Fitting an antibody to a Rhodococcus toxin

The target, a toxin from Rhodococcus, presents a mixed surface. Greasy side chains sit among charged ones on its strands and loops, so a binder has to cover the nonpolar parts without leaving polar groups buried and unpaired.

Target sequence: MSGDAGIYAAEHHVYVADLDHDNPARQFRLGVDPNERLLELVVLRYDSGNELLIHAMKARSQDVDLL

Starting antibody Fv: VH: EVQLVESGAEVKKPGSSVKVSCKASGDSFSYPPLSWVRQAPGQGLEWMGGIYLSDDETNYAQKFQGRVTITADESTSTAYMELSSLRSEDTAVYYCARLTIDVSVGRPTLEIKAVWGQGTTVTVSS VL: QSALTQPASVSGSLGQSVTISCTGSSSNIGGYYIVSWYQQHPGKAPNLMIYDAIRASGVSNRFSGSKSGNTASLTISGLQAEDEADYYCSSGPYGSPGVFGGGTKLTVL

The predicted pose of the binder on its target:
Amino acid sequence: MSGDAGIYAAEHHVYVADLDHDNPARQFRLGVDPNERLLELVVLRYDSGNELLIHAMKARSQDVDLL
Amino acid sequence: EVQLVESGAEVKKPGSSVKVSCKASGDSFSYPPLSWVRQAPGQGLEWMGGIYLSDDETNYAQKFQGRVTITADESTSTAYMELSSLRSEDTAVYYCARLTIDVSVGRPTLEIKAVWGQGTTVTVSS
Amino acid sequence: QSALTQPASVSGSLGQSVTISCTGSSSNIGGYYIVSWYQQHPGKAPNLMIYDAIRASGVSNRFSGSKSGNTASLTISGLQAEDEADYYCSSGPYGSPGVFGGGTKLTVL
Repeated sequence: MSGDAGIYAAEHHVYVADLDHDNPARQFRLGVDPNERLLELVVLRYDSGNELLIHAMKARSQDVDLL
Repeated sequence: EVQLVESGAEVKKPGSSVKVSCKASGDSFSYPPLSWVRQAPGQGLEWMGGIYLSDDETNYAQKFQGRVTITADESTSTAYMELSSLRSEDTAVYYCARLTIDVSVGRPTLEIKAVWGQGTTVTVSS
Repeated sequence: QSALTQPASVSGSLGQSVTISCTGSSSNIGGYYIVSWYQQHPGKAPNLMIYDAIRASGVSNRFSGSKSGNTASLTISGLQAEDEADYYCSSGPYGSPGVFGGGTKLTVL
């Protein structure tokens, strides 16, 4: 998967859960890429409002259970 | 449990090229990008460049621009680093490295690790 | 010519604290680049300690990272003998190993 597909999926999320800890805030997301594939993602959120995608992969079977 | 396994040691003559492979196991992912890092004997770590495995987007350190080529084969989860016009100062251990991230909603803690290949010793001698 | 400047060596006594600095510029540390810290014992591959102030998995809370302006800092409290190693800062847009500082040798007295 390309960096563009992961960024797209992070913006087109269907599930979001906050993870432990702040500074930066950490979010688990499930999102849909441009080819309608479900991706597992982790996004860091900074107090500035900036977001950084640090993890993207095809959703695992355990992730599908969250929907 | 991503693992990175590199190809074996190489002995090369000046002016030749070397191509080191780095096979990723565990999962298929494009984030974060895989990096190549070398360390000459008694010296510090030196970043050479990186690549996303899924789309071949590359970045190179300016020092190596024009001499290094980093490629990937997503179907085998393997990255390659080729360094040309070898000189004796290119004698070093060459590592591939990337972050691995383990996460799920049932584990609210983000687990970040770096995975390094075992290192490939390249010796350039005349 | 490293874009990231670290002291060549630092030392501290058992049980005390040390801070290792890593100075860059507004285009890297002072900007949006992720700063990471790696520990390397002789003959071993480096080990990630800190990723943008987040401790890597399994790393003791004695290790902490911060940054202010163009300088990042690694602080090690409660120094132990096994902390004696080389320490590298690294900076890049995605936090995978990027450009490295020159390294700092920590000696535990």

All structures and binding changes here come from a model's assessment of each variant, not from measurement. Antibody residues are marked HC (heavy chain) or LC (light chain) and numbered sequentially along each chain; unmarked residues belong to the target. Each design is compared with the parent sequence, the best one so far.

1. HC P32->A replaces a CDR-H1 proline that grazes target I54, and HC S54->D replaces a CDR-H2 serine hydrogen-bonded to the backbone of M1 and S2. Which direction does binding move? Prediction: sharply upward. Neither new residue makes much contact, but the pose shifts: HC Y31 trades several contacts for M57, and LC Y51 gains a hydrogen bond to the target I54 backbone. This reseating may explain the gain, though neither substitution can be credited alone. Both enter the parent sequence.

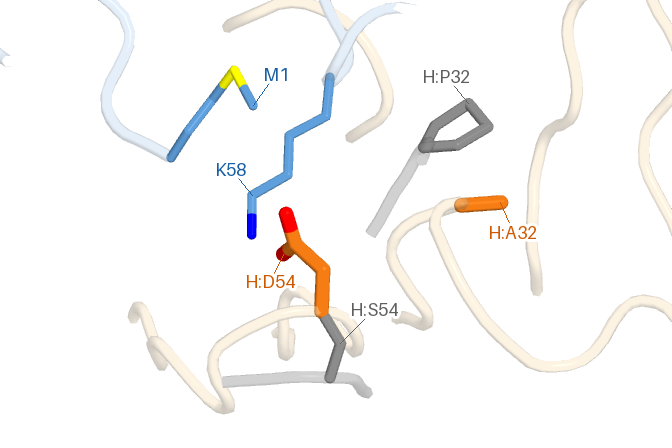
HC P32->A and HC S54->D near target M1 and K58, with the old binder laid onto the new pose, old side chains gray, new ones orange and target residues blue. These views use one predicted model apiece and draw its polar contacts as dashes; the description keeps to bonds found in a majority of the models.

2. HC Y52->F and LC Y51->F each remove a hydroxyl. The first tyrosine brushes M1, while the second, a framework residue, bonds to the target I54 backbone. Is the pair likely to harm binding? Prediction: yes, likely harmful. HC F52 rests against M1, and LC F51 still touches target I54 but loses the hydrogen bond, a plausible source of the cost.

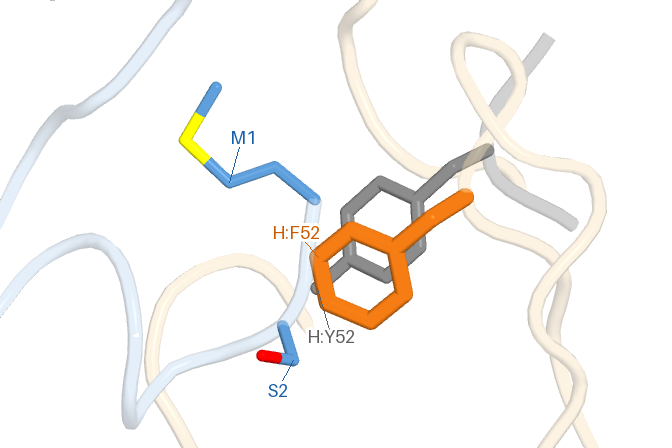
HC Y52->F beside target M1 and S2.

3. LC Y94->D replaces a CDR-L3 ring that lies against G3 and the strand from L53 to A56. Is this variant the better binder? Prediction: no, far worse. Aspartate only skims L52, the pose shifts, and LC Y51 loses its backbone bond. A short, charged side chain probably cannot stand in for the ring's broad surface.

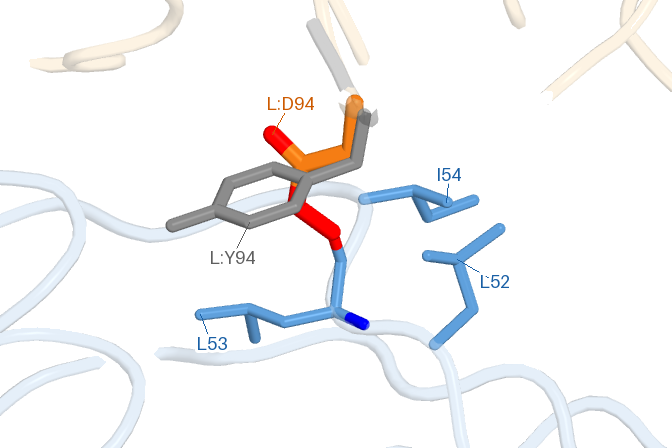
LC Y94->D near target L52, L53 and I54, with the old binder overlaid on the new pose.

4. HC K113->T changes a CDR-H3 residue with no lasting target contact, and LC I34->V trims a CDR-L1 residue touching target L52 and I54. Will the binder engage more strongly? Prediction: yes, more strongly. Valine keeps only the I54 contact, and HC E57 gains a hydrogen bond to the S2 backbone. The contacts do not reveal which substitution helps. Both are carried forward.

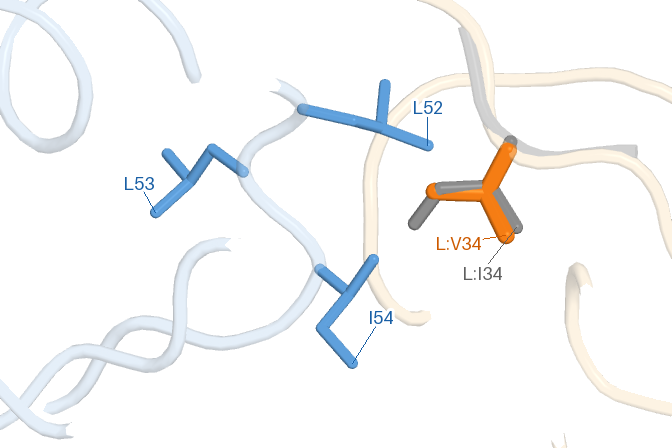
LC I34->V beside target L52, L53 and I54.

5. LC G31->K and LC I54->R add positive charges, replacing a CDR-L1 glycine that grazes L52 and a CDR-L2 isoleucine resting on R26. Does binding get worse or better? Prediction: much worse, most likely. The model finds no reliable placement for this design, so its contacts are unknown. Repulsion between the new arginine and R26 is one possibility, and lost glycine flexibility is another.

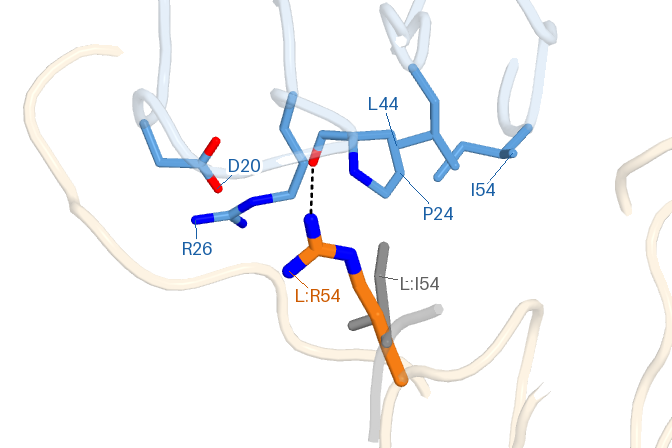
LC I54->R with target D20, P24, R26, L44 and I54.

6. LC Y33->R replaces a CDR-L1 tyrosine that brushes L52. LC Y94->F alters the ring covering L53 to A56, which now also bonds to the backbone of M1 and A56. Which way does binding move? Prediction: nowhere; it stays about flat. Arginine remains marginal, while phenylalanine loses the hydrogen bonds but still covers the strand, suggesting that the packing matters more.

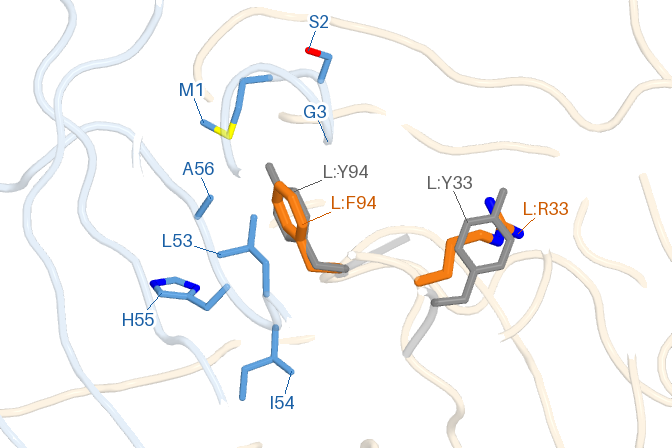
LC Y94->F and LC Y33->R with target M1 to G3 and L53 to A56.

7. HC P108->I replaces a CDR-H3 proline lying against L19 and D20, and LC Y94->M swaps the strand-covering ring for a flexible chain. Is this likely to be harmful? Prediction: yes, likely harmful. Both new residues keep the same packing partners, although the tyrosine's hydrogen bonds disappear. Phenylalanine lacks those too, so lost ring shape or proline rigidity seems the likelier cause.

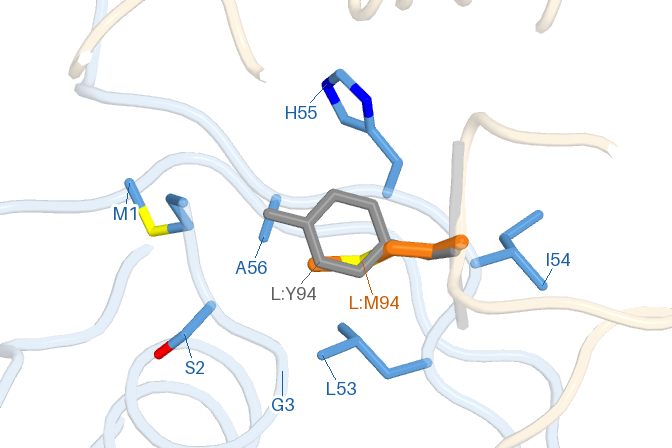
LC Y94->M with target M1 to G3 and L53 to A56.

8. LC Y94->F now comes alone, removing the hydroxyl from the tyrosine that bonds to M1 and A56. Is this variant the better binder? Prediction: no, comparable. Phenylalanine contacts M1 and L53 through A56, while HC D54 and HC D55 stop packing against M1. With the substitution isolated, the hydroxyl looks dispensable.

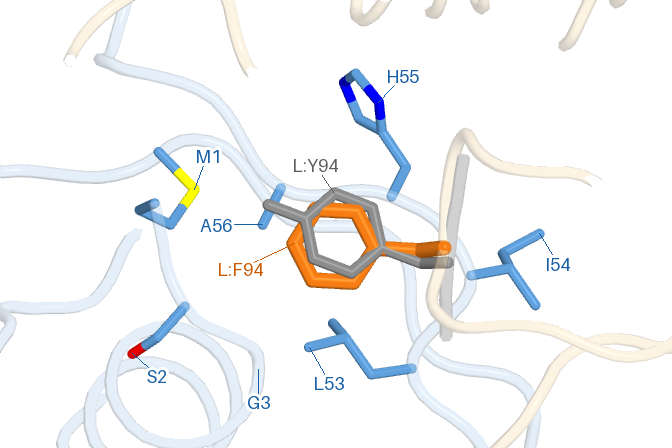
LC Y94->F with target M1 to G3 and L53 to A56.

9. LC I54->Y enlarges the residue next to R26, and LC Y94->M removes the ring over L53 to A56. Will they let the binder engage more strongly? Prediction: no, far less strongly. The new tyrosine also reaches L44 and methionine stays on the strand, but HC V103 loses L19 and E40, and HC E57 loses its bond to S2. The added bulk may disturb the wider fit, though methionine could share the blame.

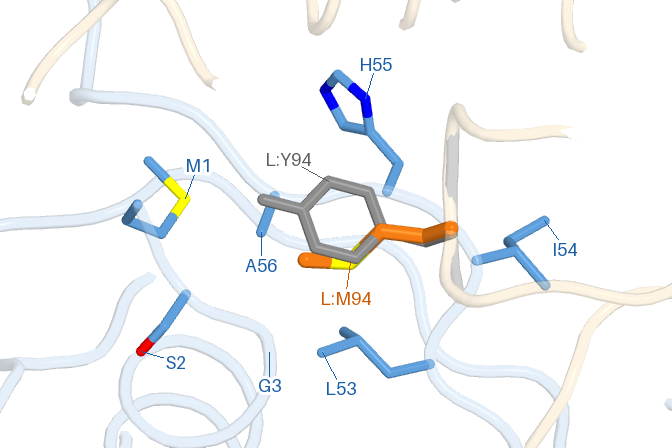
LC Y94->M near target M1 to G3 and L53 to A56.

10. HC Y52->R replaces the CDR-H2 ring resting on M1, and LC Y51->G deletes the side chain that touches and bonds to target I54. Is binding worse or better? Prediction: much worse, most likely. Arginine finds the G3 backbone, but glycine holds no stable contact, and HC D54 and HC D55 lose contacts with M1. Weakening two patches at once probably outweighs the new bond.

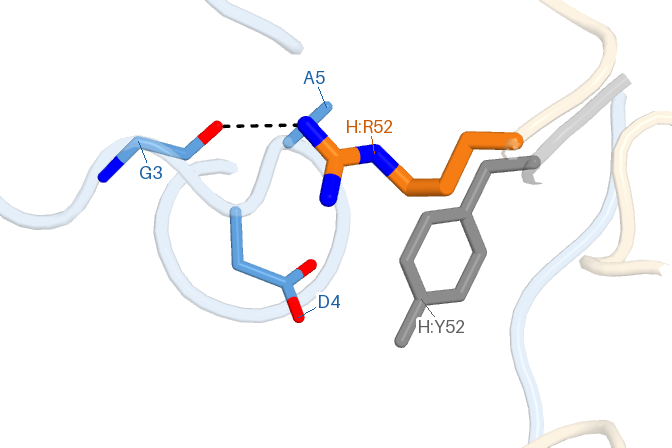
HC Y52->R near target G3, D4 and A5, with the old binder overlaid on the new pose.

11. HC D54->E lengthens an aspartate that touches M1 and hydrogen-bonds with M1 and K58. Which direction does binding move? Prediction: nowhere much; it stays level. Glutamate leaves M1, lies against K58 and bonds to its backbone, apparently an even trade.

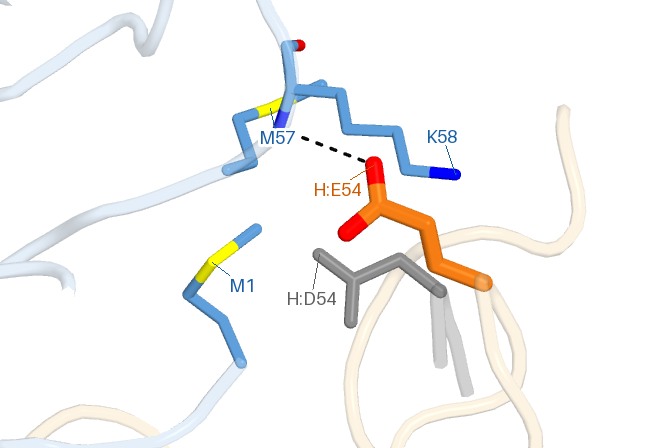
HC D54->E with target M1, M57 and K58.

12. HC I101->V shortens a CDR-H3 side chain that leans on H55. Is it likely to harm binding? Prediction: no, likely neutral. Valine is also branched and nonpolar and still reaches H55, so the extra carbon seems to add little.

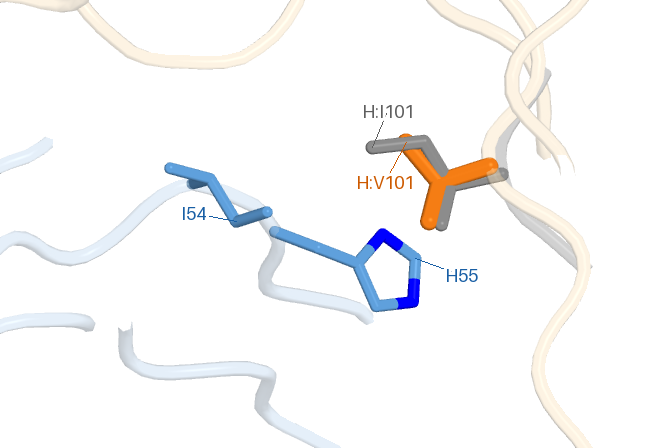
HC I101->V beside target I54 and H55.

13. HC Y52->V shrinks the residue on M1, while LC Y51->F removes the hydroxyl bonded to the target I54 backbone. Is this the better binder? Prediction: no, far worse. Valine hardly reaches M1, phenylalanine packs without the bond, and HC D54 gives up M1 for a salt bridge with K58. The loss exceeds that of design 2, hinting that a ring at HC position 52 matters, although the parent sequences differ.

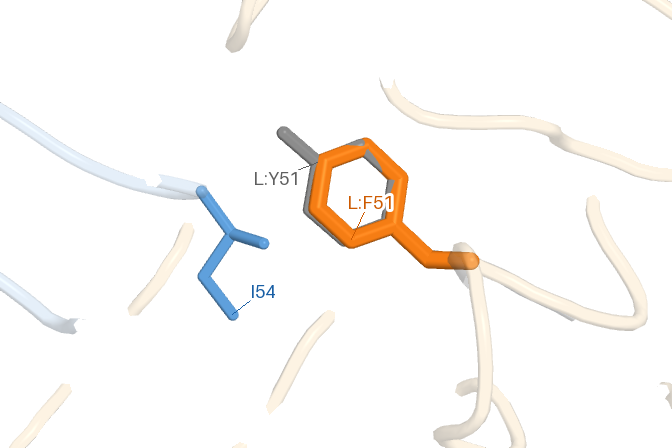
LC Y51->F beside target I54.

14. LC G95->I puts a branched side chain on a CDR-L3 glycine that only grazes target I54. Will the binder engage more strongly? Prediction: no, far less strongly. Isoleucine finds no steady partner, its neighbor LC Y94 loses the bond to M1, and HC P108 loses D20. The loop may need glycine's small size or backbone freedom.

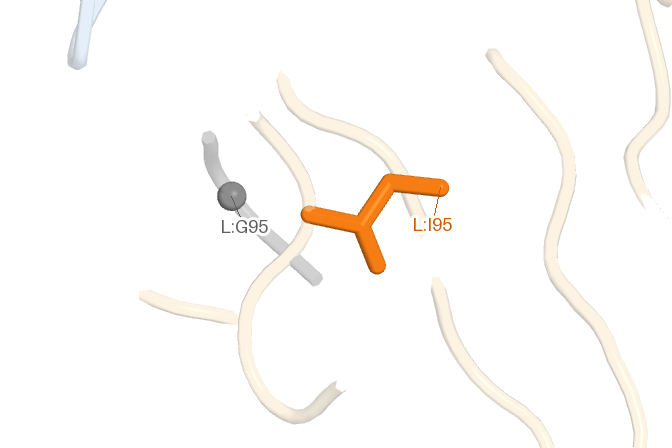
LC G95->I, with the old binder overlaid on the new pose and no target residue close enough to draw.

15. LC V34->P replaces the CDR-L1 valine in contact with target I54. Does binding get worse or better? Prediction: much worse, most likely. Proline keeps that contact, and only the packing of HC D55 against M1 is lost, so the contacts explain little. Proline restricts the backbone and lacks an amide hydrogen, which could distort the loop.

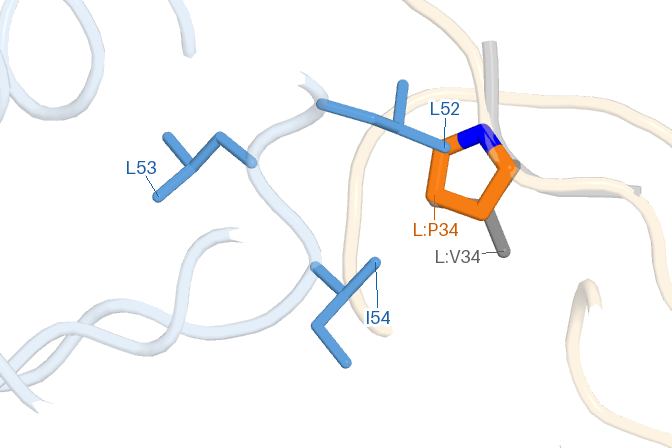
LC V34->P beside target L52, L53 and I54.

16. HC P33->Y puts a large aromatic residue where a CDR-H1 proline makes no lasting target contact. Which way does binding move? Prediction: upward. Tyrosine settles against H55 and M57 and hydrogen-bonds to H55 and the A56 backbone, while HC Y31 gains R60. A ring with a polar tip seems well suited to this partly polar strand. The substitution joins the parent sequence.

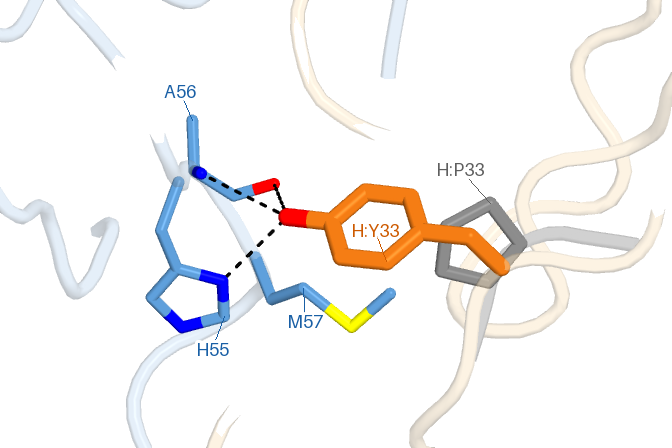
HC P33->Y with target H55, A56 and M57.

17. HC Y33->G removes that tyrosine from H55, A56 and M57, and HC P108->G removes the proline on L19 and D20. Is the pair likely to be harmful? Prediction: yes, likely harmful. HC G33 has no stable contact, and HC G108 exchanges packing for a backbone hydrogen bond with D20. Losing the tyrosine is a plausible cause given design 16, but a looser CDR-H3 may contribute.

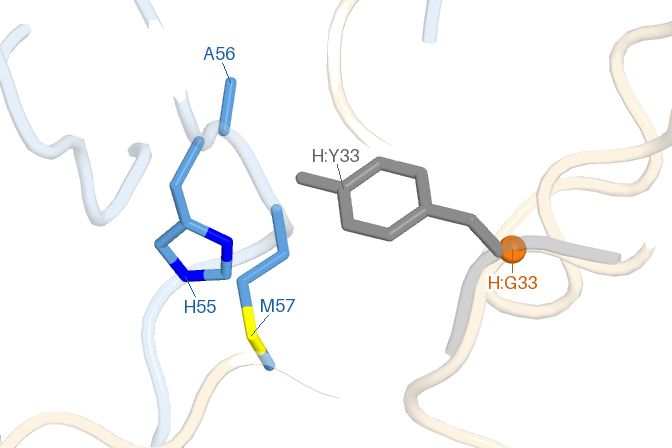
HC Y33->G with target H55, A56 and M57.

18. HC P108->H puts histidine in place of the proline against L19 and D20. Is this variant the better binder? Prediction: no, comparable. Histidine keeps both contacts and adds a backbone bond with D20, while HC V103 loses V42 and HC L110 loses R26. The gains and losses may cancel, and the parent sequence stands.

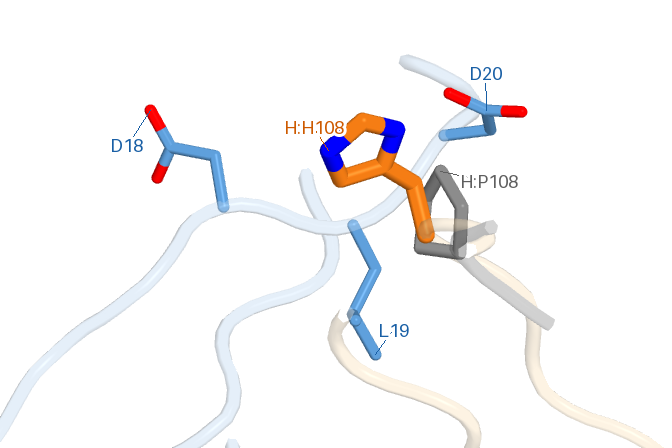
HC P108->H with target D18, L19 and D20.

The best overall is design 16, predicted to bind far better than the start. It carries HC P32->A, HC P33->Y, HC S54->D, HC K113->T and LC I34->V.

Final sequence: VH: EVQLVESGAEVKKPGSSVKVSCKASGDSFSYAYLSWVRQAPGQGLEWMGGIYLDDDETNYAQKFQGRVTITADESTSTAYMELSSLRSEDTAVYYCARLTIDVSVGRPTLEITAVWGQGTTVTVSS VL: QSALTQPASVSGSLGQSVTISCTGSSSNIGGYYVVSWYQQHPGKAPNLMIYDAIRASGVSNRFSGSKSGNTASLTISGLQAEDEADYYCSSGPYGSPGVFGGGTKLTVL

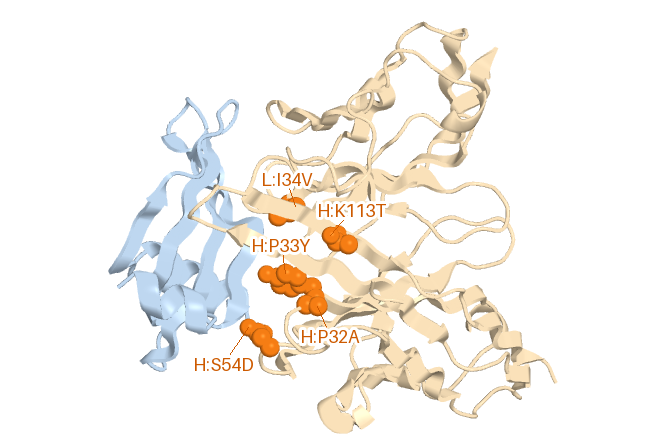
The final complex, with the target pale blue, the binder pale orange and side chains that differ from the start as orange spheres.

The predictions favor aromatic rings along the target strand from L53 to M57. Tyrosine at HC 33 supplies both packing and hydrogen bonds, and LC 94 accepts tyrosine or phenylalanine. Tyrosines also look preferable at LC 51, bonded to the target I54 backbone, and at HC 52, against M1, although these two are only ever changed together.

Around the rings, the modelled interface uses modest nonpolar side chains: valine at LC 34, isoleucine or valine at HC 101, and HC V103, HC V105 and HC L110 over the patch containing L19, F28 and V42. Those last three are never varied. HC 54 takes either acidic residue near K58, and HC 108 takes proline or histidine.

The predictions argue against aspartate at LC 94, proline at LC 34 and isoleucine in place of LC G95. With less certainty, because the evidence comes from paired substitutions, they also discourage methionine at LC 94 and a bulky or positive side chain at LC 54, next to target R26.